Sequence variation in a minibinder against a bacterial pseudouridine synthase

The target is a bacterial pseudouridine synthase, with the sequence: MLATNIKTPSSSAVTHQQNQHDVLLLYKPYGCLSQFTQESGSRWSCLADLIKLPGVYPAGRLDADSEGLLLLTSKGKLQQRLTDPRFGHWRSYWVQVEGTPNQHQLQQLRDGISIQGRQTLPAHVRWLEGDAIPALPERDPPIRFRKTIPTHWLEISLREGRNRQVRRMTAAVGLPTLRLMRCRIDLMDGDPPLSLDGLKPGEWRPVNPSEHKRLMQLLNHQGISSNRRRSRGAGRPGSRHRT

The starting minibinder has the sequence: GPMTEAERAFERLVDEYYEWLQDPDVDPDADPAVADLIRRGMGNPTLEEVRAMLDLLRRAAAQ

Every structure and binding effect described here is a computational prediction rather than a measurement.

The first candidate carries Q22D, and the predicted outcome for engagement of the target is an improvement. Binder Q22, in the loop after helix 1, forms a hydrogen bond with target D65. The shorter aspartate gives up this bond and only grazes target R144. The contacts do not explain the gain, although a negative charge may suit this arginine-rich surface. Q22D is kept, and this design becomes the incumbent, the best so far and the basis for further mutation.

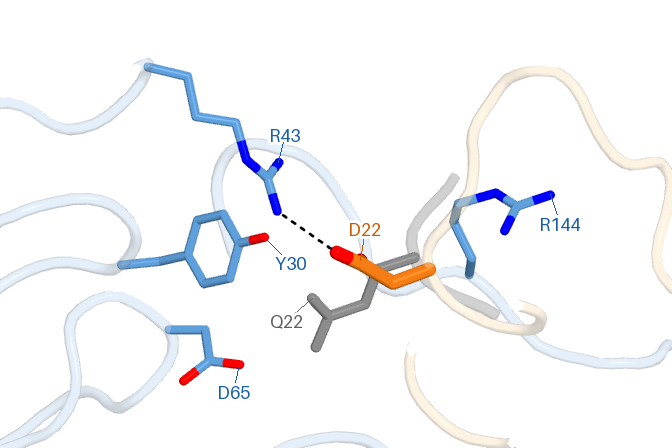
Q22D near target Y30, R43, D65 and R144, with the old side chain in gray, the new one in orange and target residues in blue. Throughout, dashed lines are the polar contacts of just the one model drawn; the text goes by what most predictions agree on, which may be fewer bonds.

With E11H, the modelled association with the target seems to deteriorate sharply. In helix 1, binder E11 rests against target Q116, hydrogen-bonds to its backbone and forms a salt bridge with target R168. The histidine variant cannot be placed reliably, perhaps because a bulky ring fits this site poorly. E11 stays.

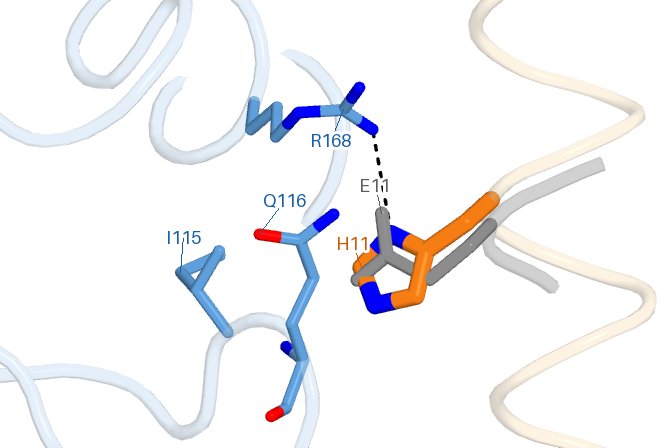
E11H beside target I115, Q116 and R168.

Predicted binding after L21Q+D31L is stronger. At the end of helix 1, glutamine preserves the leucine's contact with target L178 and its backbone hydrogen bond to target R144, while adding a hydrogen bond to the backbone of target T177. In helix 2, binder D31 has no stable partner, and its replacement only brushes target R146. Elsewhere, binder D22 gains a hydrogen bond to target Y30, and binder M42 leaves target A171. The new polar contacts plausibly help, but neither mutation can be credited alone. Both enter the incumbent.

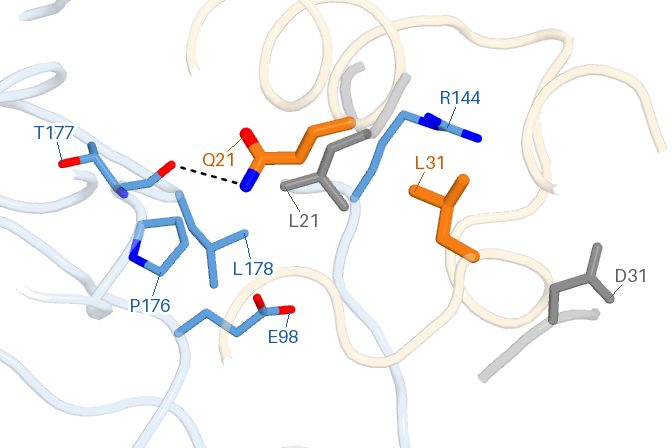
L21Q+D31L with target E98, R144, P176, T177 and L178.

The V34E variant's affinity is estimated to be close to that of the incumbent. Binder V34, in helix 2, scarcely reaches target R146, and glutamate finds no lasting contact. Target R146 gains a salt bridge with binder D36 but loses contact with binder P28, while binder R39 moves from target G174 to P176. These exchanges appear to balance, and the mutation is not kept.

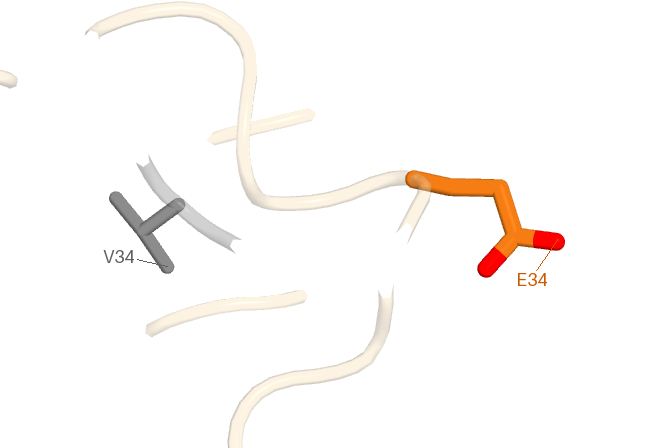
V34E, with the old binder laid onto the new pose and no target residue near enough to draw.

For the Q21H variant, computed affinity falls relative to the incumbent. Histidine retains the backbone hydrogen bond to target R144 but loses both the bond to target T177 and the packing against L178. Binder D22 also loses its bond to target Y30. In this pose, the ring seems unable to reproduce the reach of the flexible amide, and Q21 remains.

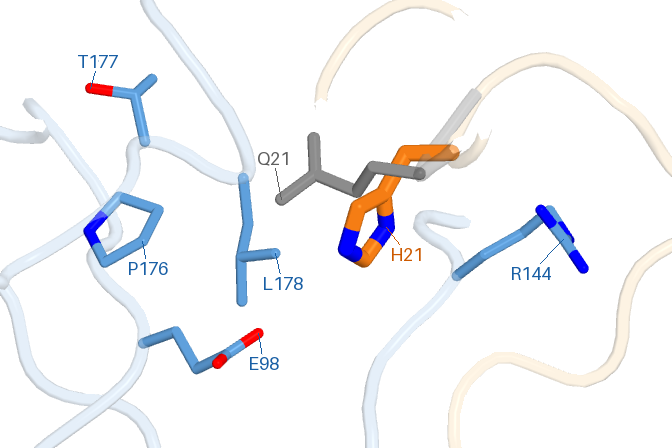
Q21H with target E98, R144, P176, T177 and L178.

The prediction flags P24N as probably far looser in binding than the incumbent. Binder P24 lies in the loop between helices 1 and 2 and makes only glancing contact with target R144, yet the asparagine variant has no dependable bound arrangement. Direct contacts cannot account for this. Proline restricts the backbone and may hold the loop in a useful shape, and it is retained.

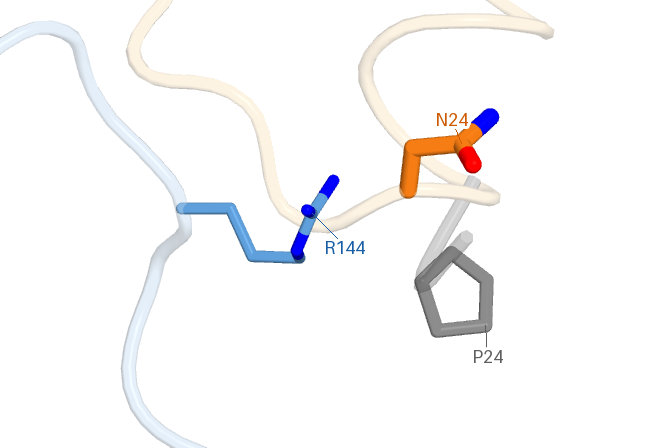
P24N near target R144, with the variant laid onto the earlier pose.

The predicted outcome of Y17L for target engagement is a large loss. Binder Y17, in helix 1, hydrogen-bonds to target E98 and lies against target P176. With leucine, the binder's placement becomes uncertain. Leucine is shorter and lacks both the ring and the hydroxyl, which suggests that hydrophobicity alone is insufficient here. The incumbent stands.

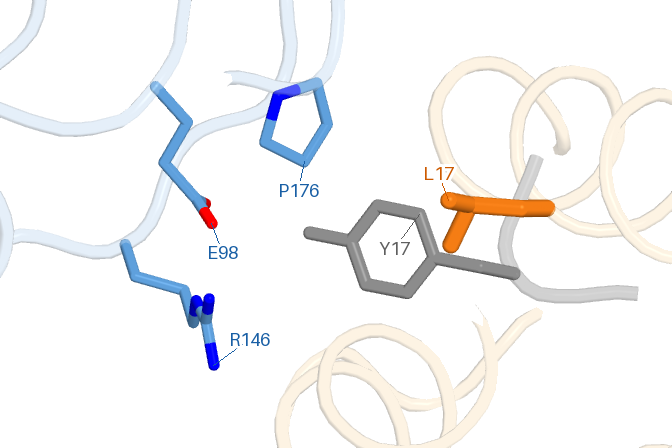
Y17L beside target E98, R146 and P176.

With Y18W, the computed association seems to weaken greatly. Binder Y18, in helix 1, nestles among target R167, A171, P176 and T177 and hydrogen-bonds to the backbones of R167 and T177. Tryptophan makes neither bond and lies against target R164 and R167. Binder Y17 and D29 also lose contacts, although binder R39 and M42 gain some. The larger ring probably cannot fit where the phenol sits, and the mutation is dropped.

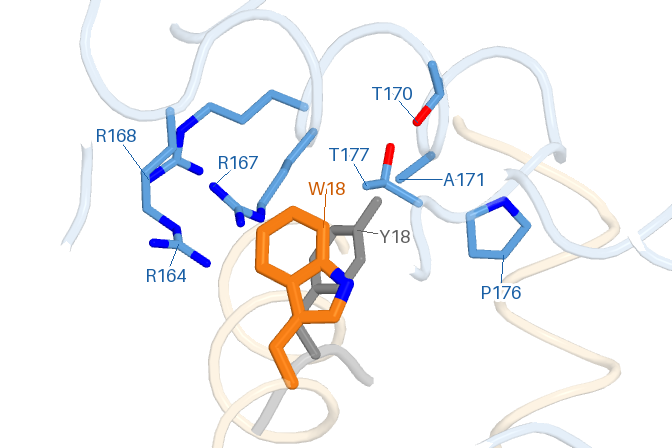
Y18W among target R164, R167, A171, P176 and T177.

Binding after Y18L is predicted to be weaker. Leucine touches target R167 and R168 but loses the tyrosine's hydrogen bonds, and the pose shifts. Binder M3 leaves target Q116 and G117, binder E11 trades its salt bridge with target R168 for contacts with I115 and G117, and binder D22 pairs with target R164. Tyrosine thus appears to set the position of the helix as well as to fill space. Y18 is retained.

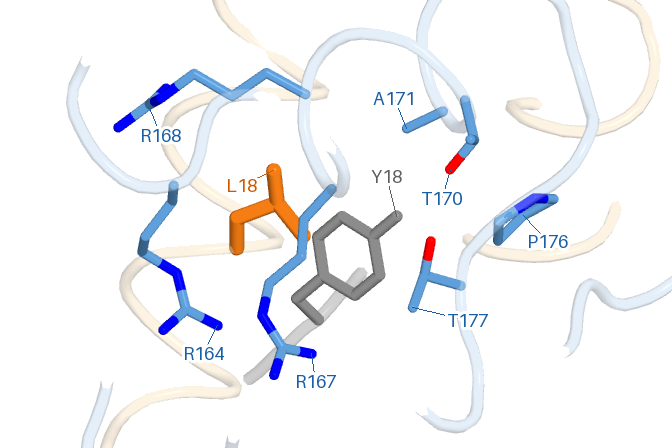
Y18L among target R164, R167, R168, A171 and T177.

The affinity of the I38V variant is estimated to be near the incumbent's. Binder I38, in helix 2, contacts target A171, whereas the smaller valine contacts target G174. Binder Y17 gains a hydrogen bond to target R146, and binder M42 loses contact with target V173. Either branched hydrophobic side chain seems adequate, and the incumbent is unchanged.

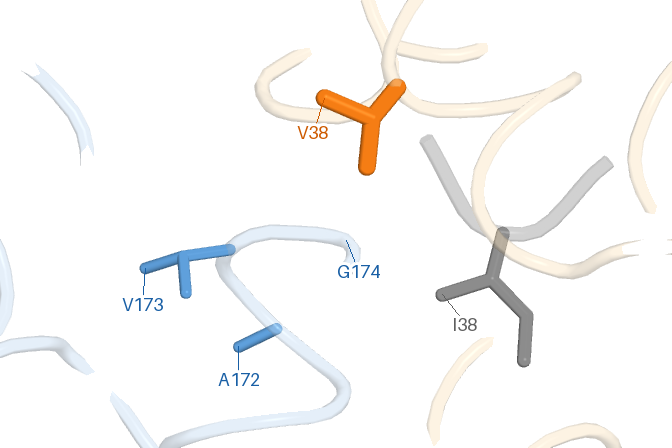
I38V near target A172, V173 and G174, with the old binder laid onto the new pose.

For the Q21K variant, predicted affinity falls steeply relative to the incumbent. Glutamine's contacts with target R144, T177 and L178 give way to a complex that cannot be modelled with confidence. Lysine replaces a neutral amide with a positive charge near target R139 and R144, so repulsion is a plausible cause. Q21 again stays.

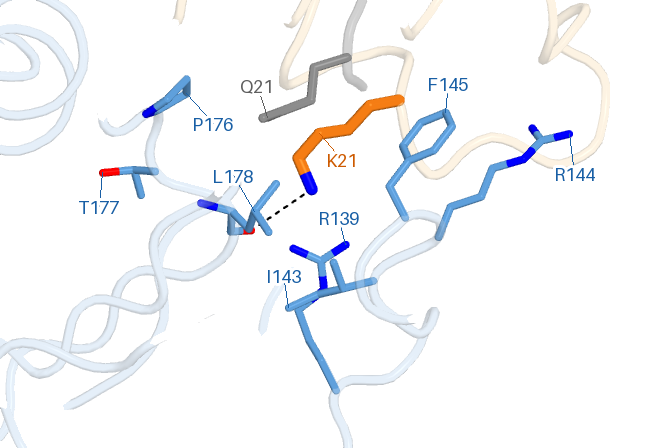
Q21K with target R139, R144, T177 and L178.

V34D is flagged as probably indistinguishable from the incumbent in predicted binding. Like glutamate, aspartate makes no persistent target contact from this position. Binder Y17 gains a bond to target R146, binder R39 moves from target G174 to P176, and binder M42 leaves target V173. Together, the two acidic variants suggest that position 34 contributes little to the interface. Valine remains.

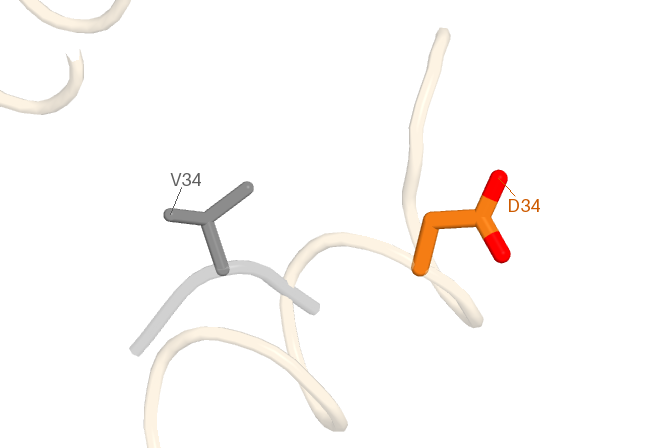
V34D, with the old binder laid onto the new pose and no target residue within drawing range.

The computed outcome of R39V for engagement of the target is essentially no change. Binder R39, in helix 2, leans on target G174, while valine has no steady partner. Binder I38 picks up a contact with target A172. The long arginine side chain appears dispensable in this pose, but the mutation is not carried forward.

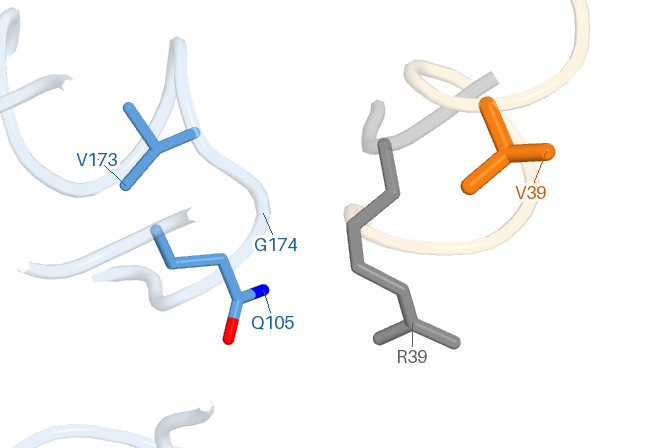
R39V near target Q105, V173 and G174.

With Y18R, the modelled association seems to deteriorate severely. The tyrosine's close packing and its hydrogen bonds to the backbones of target R167 and T177 have no clear replacement, since the variant settles into no reliable pose. Arginine lacks the phenol's shape and would bring a positive charge near target R164, R167 and R168, either of which could explain the loss. The incumbent keeps Y18.

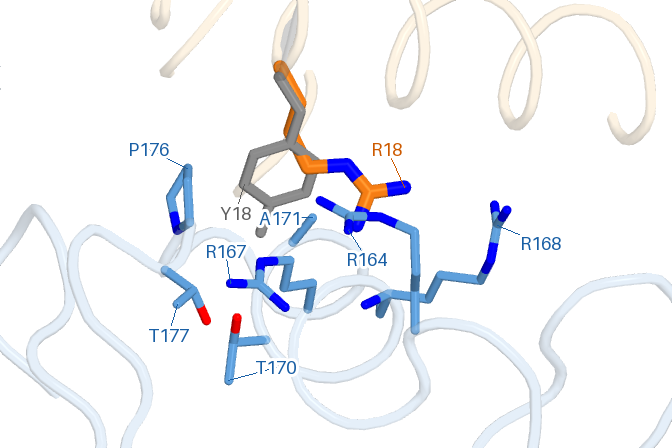
Y18R among target R164, R167, R168, A171 and T177, with the variant laid onto the earlier pose.

Predicted binding after P32N is much stronger. Binder P32, in helix 2, only skims target R146, whereas asparagine lies against it and hydrogen-bonds to both R144 and R146. The pose shifts: binder Y17 exchanges target E98 and P176 for a hydrogen bond to R144, binder L31 settles against that same arginine, and binder D22 packs against target Y30. Binder E11 loses its salt bridge with target R168. Asparagine offers a side-chain acceptor that proline lacks, which probably suits the two arginines, although added backbone freedom may also contribute. This candidate becomes the incumbent.

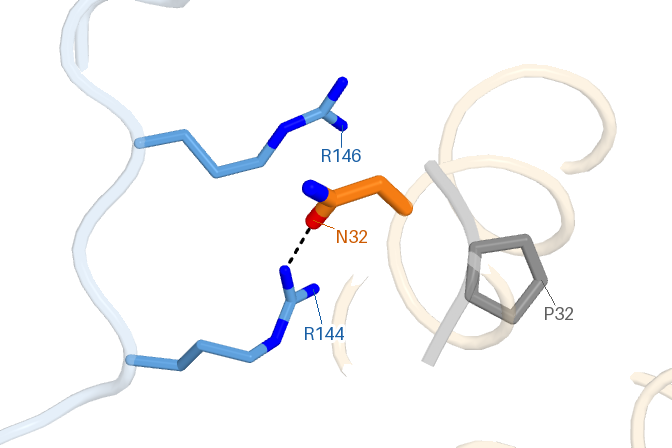
P32N beside target R144 and R146, with the old binder laid onto the new pose.

The Q21H+D22E variant's affinity is estimated to be close to that of the incumbent. Histidine loses glutamine's hydrogen bond to the backbone of target T177 and only brushes R144 and T177. Glutamate preserves aspartate's hydrogen bond to target Y30 and salt bridge with target R139, though not its packing against Y30. Binder Y17 loses its bond to target R144. Q21H alone is unfavorable in the earlier pose, so either the shifted pose tolerates it or D22E compensates. Neither mutation is kept.

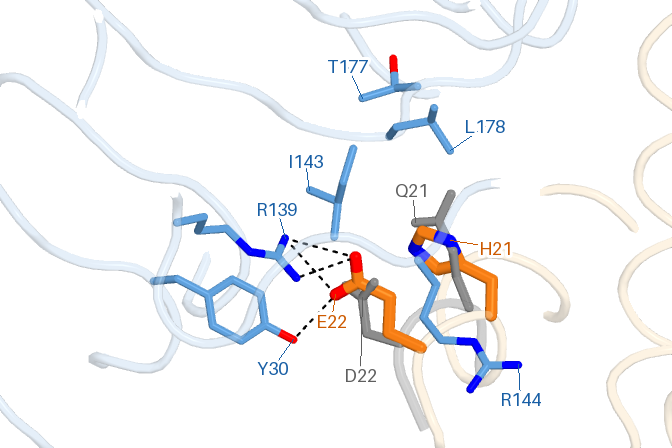
Q21H+D22E with target Y30, R139, R144, T177 and L178.

For the Y17D variant, computed affinity falls far below the incumbent's. Binder Y17 now hydrogen-bonds to target R144, and with aspartate in its place the binder cannot be positioned with confidence. A negative charge is apparently not enough, even near an arginine. Since leucine also fares badly, the position probably needs the tyrosine's reach, ring or hydroxyl. Y17 stays.

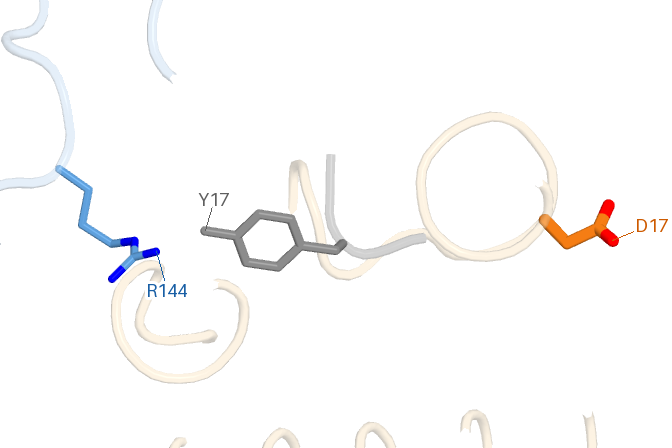
Y17D near target R144, with the variant laid onto the earlier pose.

The prediction flags E11A+D36Q as probably indistinguishable from the incumbent in binding. Alanine gives up glutamate's hydrogen bond to the backbone of target Q116 and keeps only a faint contact with that residue. In helix 2, glutamine loses the salt bridge between binder D36 and target R146 and finds no regular partner, while binder Q21 regains contact with target L178. Neither acidic side chain seems essential in this pose, although their effects are not separated. The tolerance of alanine is consistent with bulk being the difficulty in E11H, but the poses differ. The incumbent stands.

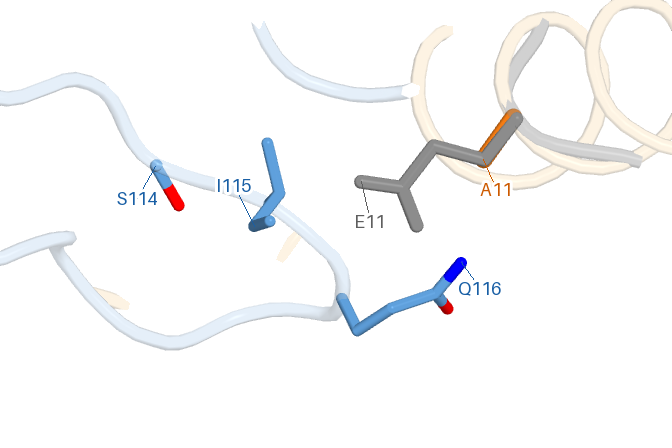
E11A beside target S114, I115 and Q116.

The best design overall carries L21Q+Q22D+D31L+P32N. It is predicted to bind far better than the starting design, and its interface is modelled with confidence. Its sequence is: GPMTEAERAFERLVDEYYEWQDDPDVDPDALNAVADLIRRGMGNPTLEEVRAMLDLLRRAAAQ

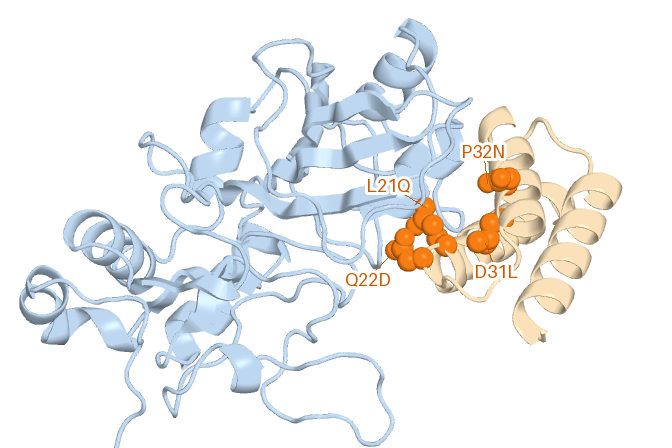
The whole final complex, with the target in pale blue, the binder in pale orange and the side chains that differ from the start as orange spheres.

The predictions favor a binder that meets this arginine-rich surface with two tyrosines and well-placed polar groups. Binder Y18 appears to anchor helix 1, packing against target R167, A171 and T177 and hydrogen-bonding to the target backbone, while binder Y17 reaches target R144. Asparagine is strongly favored over proline at binder position 32, where it engages both target R144 and R146. Position 21 suits a neutral amide that can bond to the backbone of target T177, and position 22 suits an acid facing target Y30 and R139. Around these, binder V14, I38 and M42 cover target A171 and A172, and binder D15 pairs with target R168, although of these four only I38 is varied.

The predictions disfavor tryptophan, leucine or arginine at binder position 18, leucine or aspartate at 17, lysine at 21 and histidine at 11, and histidine at 21 is at best tolerated. They also favor keeping the loop proline P24, despite its slight contact with the target. Binder positions 34, 36, 38 and 39 accept the substitutions examined with little computed effect, and so appear to offer the most room for variation.